A tyrosine on an exposed strand is the landmark of this site on dynein light chain Tctex-type 1. The starting 77-residue minibinder gathers several side chains around it and pairs a strand along each side of that target strand.

Target: MEEYHSGDEVSFNPDDASNVVKECIEGIIGGVDYSQNKVNQWTASIVEHSLTQLVKQGKPFKYIVNCAVMQKSGAGLHTANSCYWDTTTDGSCTVRWENRTMYCVVSVFAVAIAL

Starting binder: MTYTIDIEYLPDDDDDDDDDDERVRRILREAERLARDVERAALESGDIKAVIITLIIWRDENGNLSALPQIVVVRRR

Here is the predicted structure of the unmutated complex.
């Protein structure tokens, strides 16, 4: 628990978070084709592993991770995020991933938890 | 307190986009307006540190556009 609020203590690095998430996606679904029966399991695993790796960085953030896995259907996948927060301390990244049969989009939101 | 709004698009392979693109844009504009109203009201109501709203739009198995909104509210505790 910090005694002070300081901007340099809560800097979110979107590149680092994106690399963490990309590795998690590849590790879980990188070698498979879309299967409706597995989507919920894959989504939960990607979220859980991403959170675990992000928390291990030891930075004072609360992380929110959204994951969507969708079959490629020709219409594409649109995402939109709206965040009303402190843009000087909070941050986000979105990882877009695809293979031949599916899209995966993971968004990470980091909210600073300093006192 | 400030807003960030990101709209992301993964391109499709379908060449029949014209009407769907306009419907998608209209859905996104309406969702954005609603999201801002909810975010402002939640933060004005008390001890809310952040409001995060996400929207995913895809085509369902019948070919109709579908949307899934999610709202996450982070309290200061």
């Amino acid at each position: 628990m910090e005694e002070y609020h300081s901007g340099d203590e809560v800097s979110f690095n979107p590149d680092d978070a994106s690399n963490v998430v990309k590795e998690c996606i590849e590790g879980i679904i990188g070698g498979v084709d879309y299967s409706q029966n597995k989507v919920n399991q894959w989504t939960a695993s990607i979220v859980e592993h991403s959170l675990t790796q992000l928390v291990k960085q030891g930075k004072p953030f609360k992380y929110i991770v959204n994951c969507a896995v969708m079959q490629k259907s020709g219409a594409g996948l649109h995402t939109a995020n709206s965040c009303y927060w402190d843009t000087t301390t909070d941050g986000s990244c979105t990882v877009r991933w695809e293979n031949r049969t599916m899209y995966c989009v993971v968004s990470v939101f980091a909210v600073a938890i300093a006192l | 307190m400030t807003y960030t709004i990101d709209i992301e698009y993964l391109p499709d392979d379908d060449d029949d986009d014209d009407d769907d693109d306009e419907r998608v844009r209209r859905i996104l504009r309406e969702a954005e307006r609603l999201a801002r109203d909810v975010e402002r009201a939640a933060l004005e109501s008390g001890d809310i540190k952040a409001v995060i709203i996400t929207l995913i739009i895809w085509r369902d198995e019948n070919g109709n556009l579908s949307a899934l909104p999610q709202i996450v509210v982070v309290r200061r505790r």

All structures and outcomes here come from computation, with nothing measured. Substitutions are always in the binder, while residues such as that tyrosine, Tyr84, are the target's unless I say otherwise. Each mutant is built on and compared with the working design, the best so far.

The first mutant combines M1F and R59E, at residues touching Tyr84 and Ala75 respectively. Predicted binding verdict: steady. Both replacements keep those partners, so even the charge reversal seems tolerated. The working design stays unchanged.

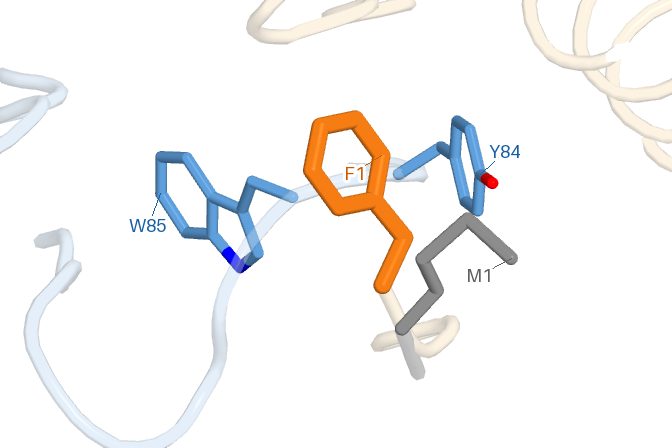
M1F beside Tyr84 and Trp85, with the old side chain gray, the new one orange and target residues blue. These views use one predicted model apiece and draw its polar contacts as dashes; only those that persist from model to model count as bonds in the text.

Y3R, I7Y and W58F replace a tyrosine against Tyr84, an isoleucine grazing Thr79 and Ala80, and a tryptophan against Met70. In this variant, the predicted interaction is greatly strengthened, and all three carry forward. The arginine adds a hydrogen bond to Ser82, the new tyrosine packs against and hydrogen-bonds to His78, and phenylalanine keeps Met70. The added polar contacts plausibly help, though no substitution is tested alone.

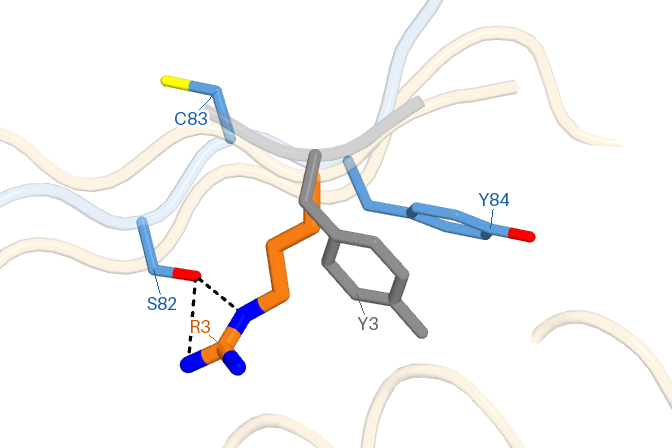
Y3R with target Ser82, Cys83 and Tyr84.

M1F, I53V and Q70Y alter residues that respectively touch Tyr84 and Trp85, pair with Ser82's backbone, and graze Asn66. I'd call this a predicted loser for binding. Phenylalanine additionally reaches Asp86 and the others keep their partners, so the contacts don't explain the drop.

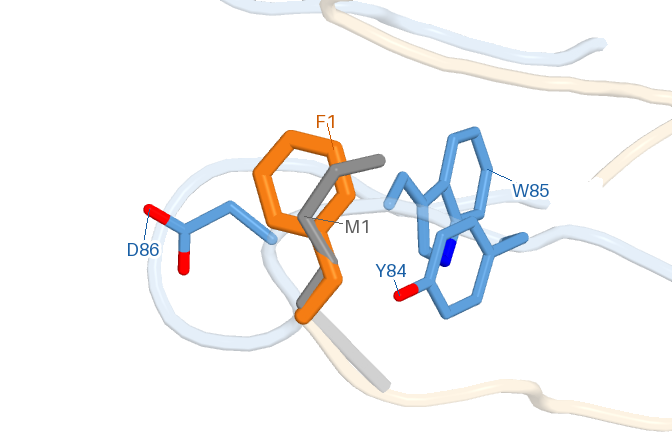
M1F with target Tyr84, Trp85 and Asp86.

D6S and L55A change residues backbone-paired with Asn81 and Ala80, while I48L changes one skimming Tyr84. With these applied, binding is predicted to be reduced. The pairing survives and the new leucine rests against Tyr84, but alanine may leave too little hydrophobic bulk at position 55.

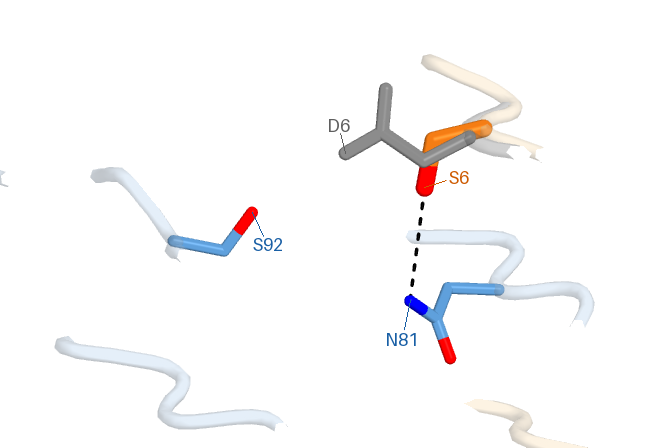
D6S with target Asn81 and Ser92.

E39I, A50F and I56R replace side chains lying against Tyr84, Trp85, and the Ala68/Leu77 pair. They yield a binder expected to grip far less firmly. No reliable bound arrangement emerges, so I can only suspect crowding by the ring or the cost of putting a charge on a nonpolar patch.

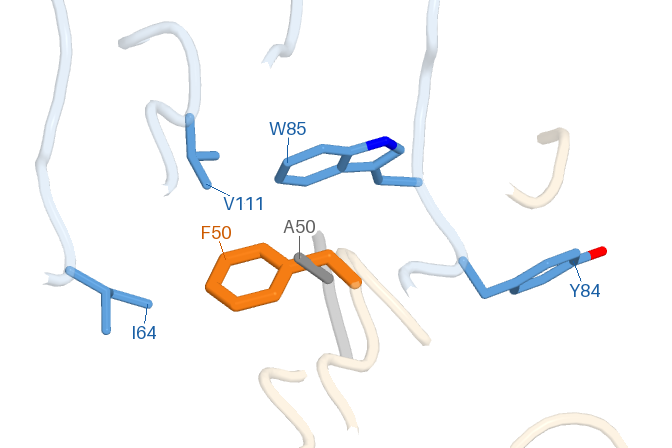
A50F with target Ile64, Trp85 and Val111.

T2W, I56L and F58W change a threonine paired with Trp85, the isoleucine on Ala68 and Leu77, and the phenylalanine on Met70. Owing to this trio, the modelled complex weakens. Position 2 now leans on Tyr84 and loses its backbone bond, while leucine trades Leu77 for Thr79. The strand's end may be fraying.

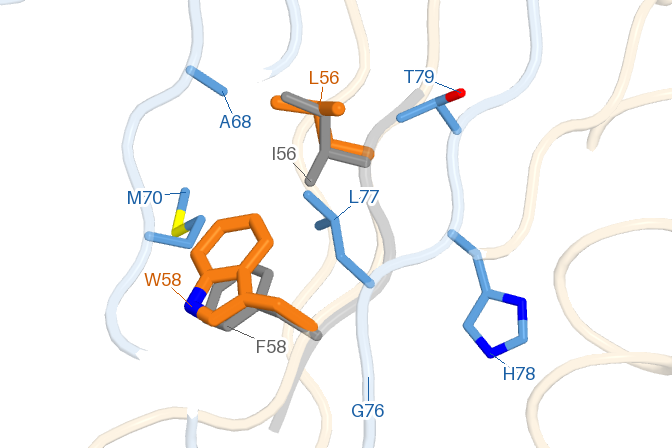
I56L and F58W with target Ala68, Met70, Leu77 and Thr79.

M1Y, L28F and A50Y put rings in place of a methionine on Tyr84 and Trp85, a helix leucine grazing Ala80, and the alanine on Trp85. Predicted binding verdict: much worsened. Again the binder cannot be placed with confidence, and bulk at position 50 is the shared suspect.

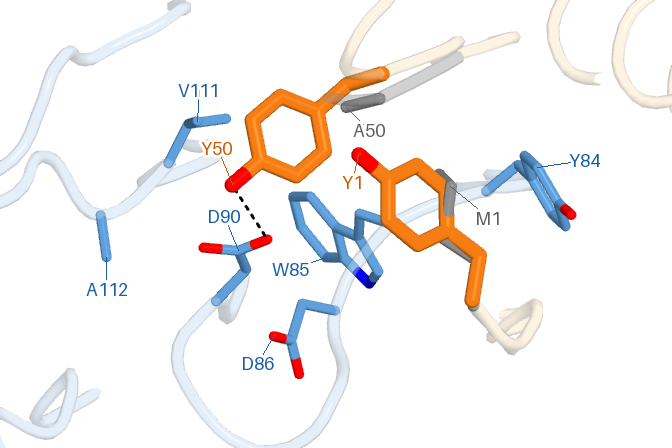
A50Y and M1Y with target Tyr84, Trp85 and Val111.

T2F, T4R and T54L remove threonines that pair with Trp85, pair with Cys83, and hydrogen-bond to Asn66 while touching Phe109. Here the computed interaction is greatly weakened. Both backbone bonds disappear, and leucine merely rests against Asn66. Threonine's branched side chain favors strands, so losing three may loosen the sheet.

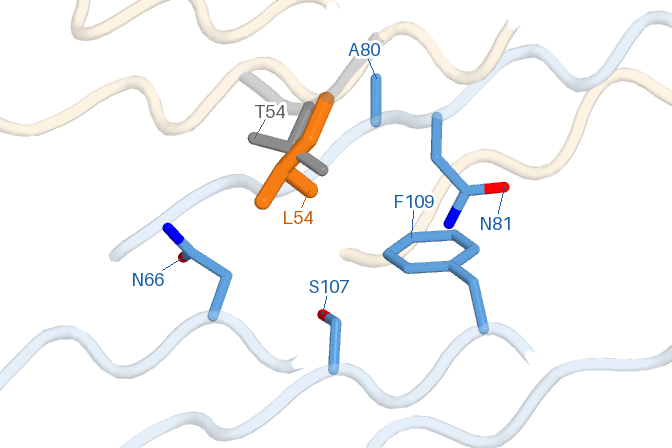
T54L with target Asn66, Asn81 and Phe109.

L43F and A50F enlarge a helix residue on Tyr84 and the alanine on Trp85. I'd call the pair a heavy loser for predicted binding. The ring at 43 hardly reaches Tyr84. The one at 50 meets Ile64, Trp85 and Val111, but binder Lys49 loses Val111 and Ala112, suggesting that the ring displaces its neighbor.

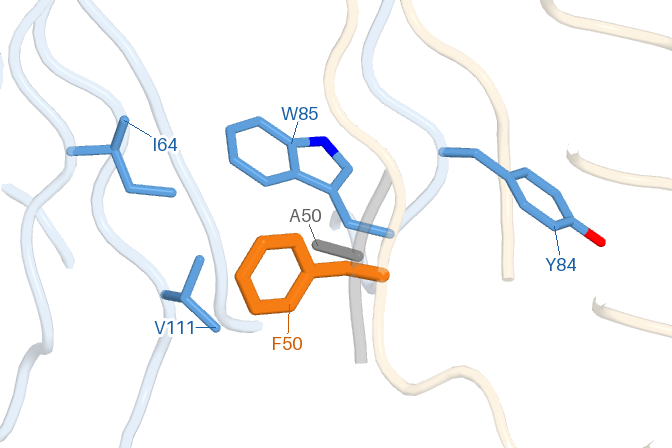
A50F with target Ile64, Tyr84, Trp85 and Val111.

A35E, V51T and I57L change a helix alanine skimming Ser82 and strand residues paired with Tyr84 and His78. With these applied, expected binding is sharply reduced. The pairing holds and glutamate gains contacts with Ser82 and Tyr84, so the cause is unclear, although partly burying a carboxylate could be costly.

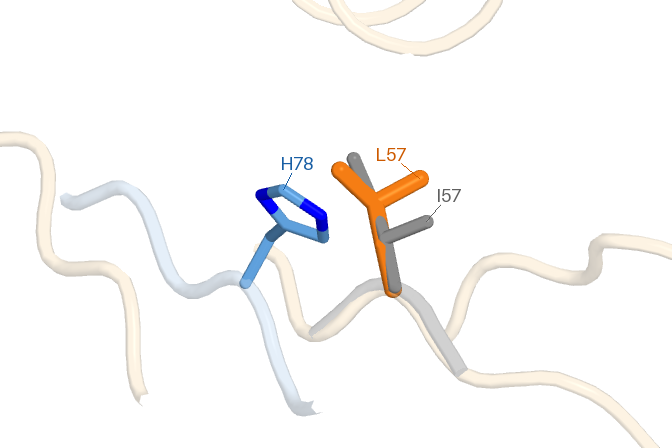
I57L with target His78.

T4S and L55H, at residues paired with Cys83 and Ala80, yield a binder predicted to grip less firmly. Histidine keeps its backbone bond, but serine does not, and binder Glu8 loses its salt bridge to Arg96. Serine's weaker preference for strands may contribute.

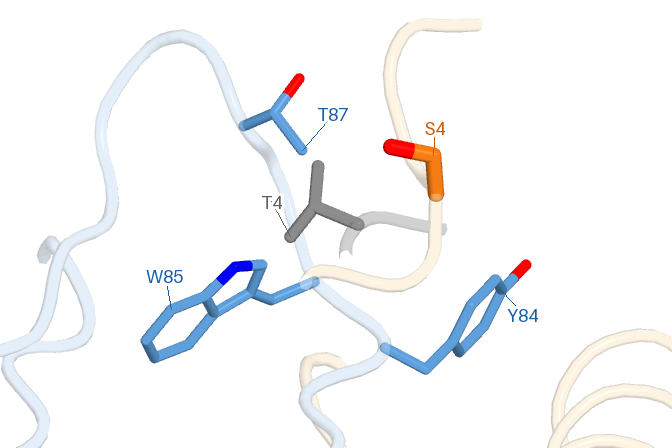
T4S with target Tyr84, Trp85 and Thr87, the old binder laid onto the new pose.

L10M changes a leucine paired with Leu77 and lying against Arg96 and Tyr103, and I53L changes Ser82's backbone partner. Owing to these substitutions, the modelled complex strengthens, and both join the working design. Methionine adds packing against Leu77, as the new leucine does against Ser82. Either side chain may settle onto the surface more easily than its predecessor.

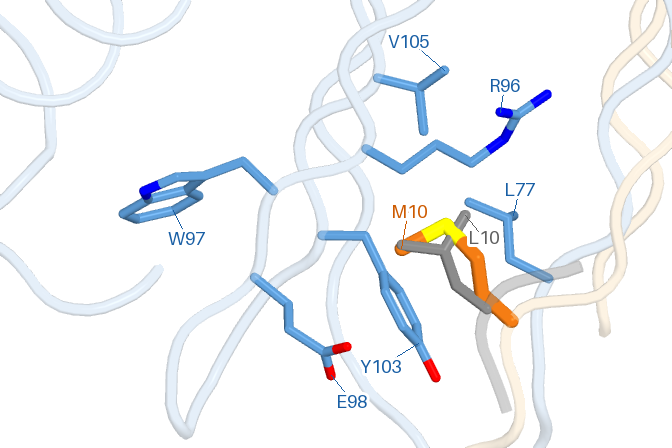
L10M with target Leu77, Arg96 and Tyr103.

L53K, I56T and I57A replace hydrophobic side chains on Ser82, Leu77 and His78. Predicted binding verdict: much worsened. Threonine touches Leu77 and Thr79, but lysine and alanine retain only their backbone bonds. Strand pairing probably needs side-chain packing to support it.

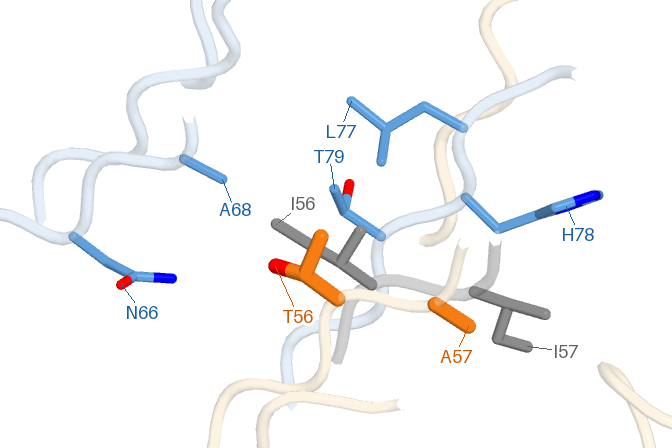
I56T and I57A with target Leu77, His78 and Thr79.

T4K, Y9H and M10L alter Cys83's backbone partner, a tyrosine spanning Gly76 to His78, and the methionine on Leu77, Arg96 and Tyr103. In this mutant, the predicted interaction is greatly weakened. Lysine stays paired, but histidine keeps only His78 and leucine misses Tyr103. Thinner coverage of this end of the site is a likely cause.

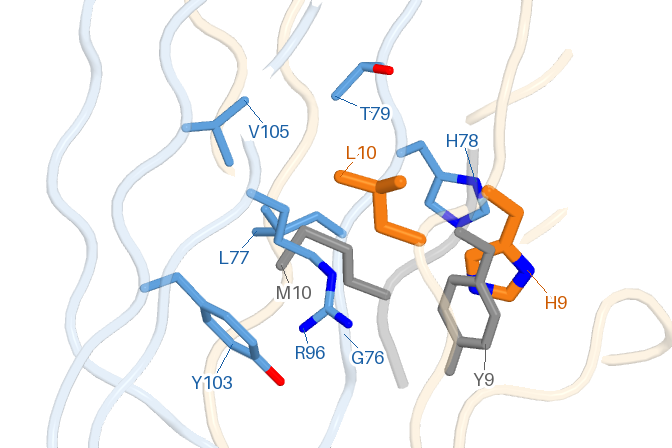
M10L and Y9H with target Leu77, His78, Arg96 and Tyr103.

I5Y, D14N and L53R replace an isoleucine grazing Asn81 and Ser82, a loop aspartate skimming Gly74, and the leucine on Ser82. I'd call this a predicted winner for binding, and all three are kept. Tyrosine covers Ala80 and Ser82, arginine preserves both pairing and packing at Ser82, and binder Leu55 gains packing against Ala80. The ring may fill space over these small target residues, though its share isn't isolated.

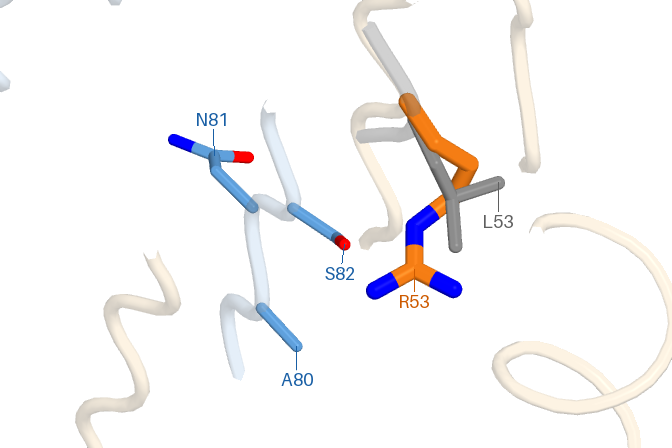
L53R with target Ala80, Asn81 and Ser82.

D6T and Y9D remove an aspartate salt-bridged to Arg96 and a tyrosine that hydrogen-bonds to Ala75's backbone and covers Gly76 to His78. With both applied, computed binding is reduced. Threonine keeps only the pairing with Asn81, and the new aspartate's hydrogen bond to His78 apparently cannot repay the lost bridge and ring.

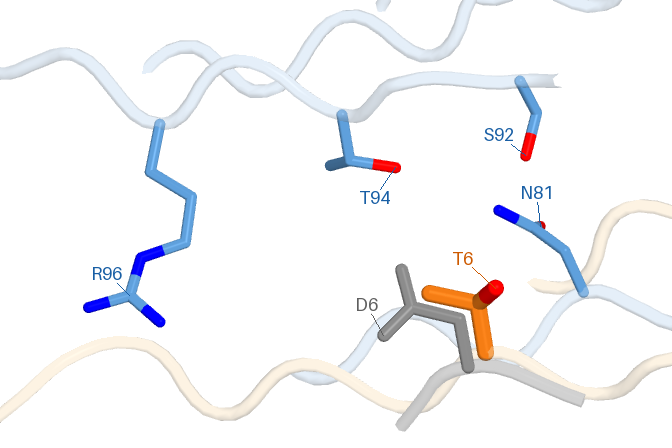
D6T with target Asn81, Thr94 and Arg96.

Y7F, D12N and L43F change a tyrosine hydrogen-bonded to His78, an aspartate bonded to Ser73, Gly74 and Tyr103, and a leucine now just brushing Tyr84. The resulting binder is expected to grip far less firmly. Both new rings find packing, but the hydrogen bonds to His78, Ser73 and Tyr103 vanish, as does binder Asp6's salt bridge. Nonpolar contact seems a poor replacement here.

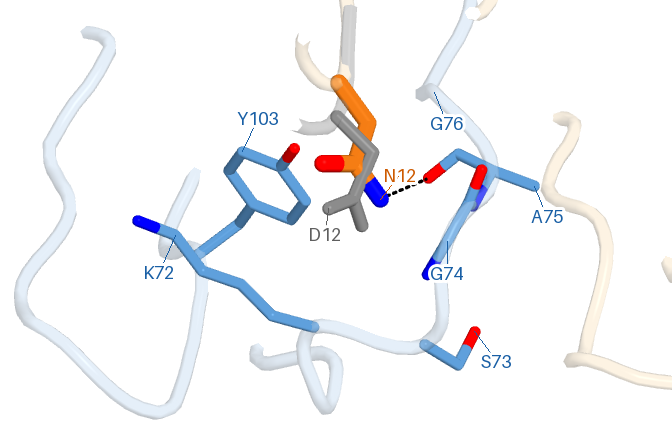
D12N with target Ser73, Gly74 and Tyr103.

D12N and L55Q change that same loop aspartate and the leucine on Ala80. Owing to the pair, the predicted complex weakens. Asparagine touches Gly74 and Ala75 without hydrogen bonds, glutamine keeps only its backbone pairing, and binder Asp6 again loses Arg96. Either substitution could be responsible.

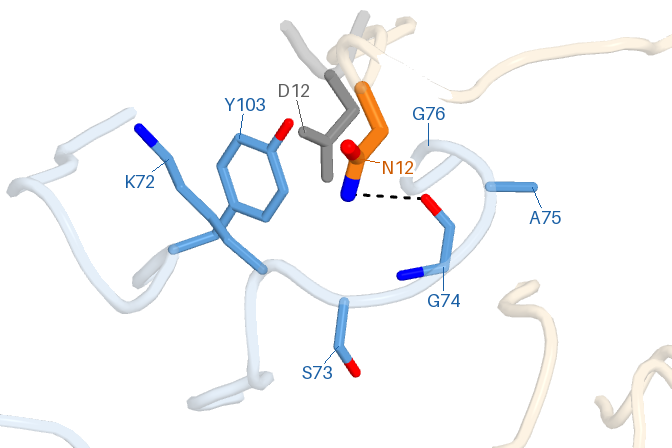
D12N with target Ser73, Gly74, Ala75 and Tyr103.

The best design overall carries Y3R, I5Y, I7Y, L10M, D14N, I53R and W58F, and is predicted to bind far better than the start, with a confidently modelled interface.

Final binder: MTRTYDYEYMPDDNDDDDDDDERVRRILREAERLARDVERAALESGDIKAVIRTLIIFRDENGNLSALPQIVVVRRR

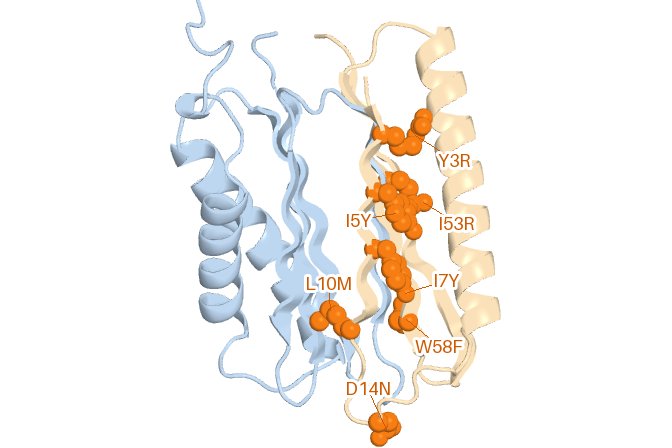
The final complex, with the target pale blue, the binder pale orange and side chains changed from the start as orange spheres.

The predictions favor intact backbone pairing on both sides of the target's Leu77 to Trp85 strand, through binder positions 2, 4, 6, 8 and 10 and positions 51, 53, 55 and 57. On the binder's first strand, they favor threonines at 2 and 4, tyrosines at 5, 7 and 9, acids at 6 and 8 facing Arg96, and methionine at 10. Aspartate at 12 then hydrogen-bonds to the target's loop.

On the second strand, they favor a small residue at 50, leucine or arginine packed against Ser82 at 53, threonine at 54, and hydrophobic side chains from 55 to 58. They disfavor rings at 50, shortened or polar side chains at 55 to 57, and trading hydrogen bonds for bulk. Since every mutant combines substitutions, each of these single-position preferences remains an inference.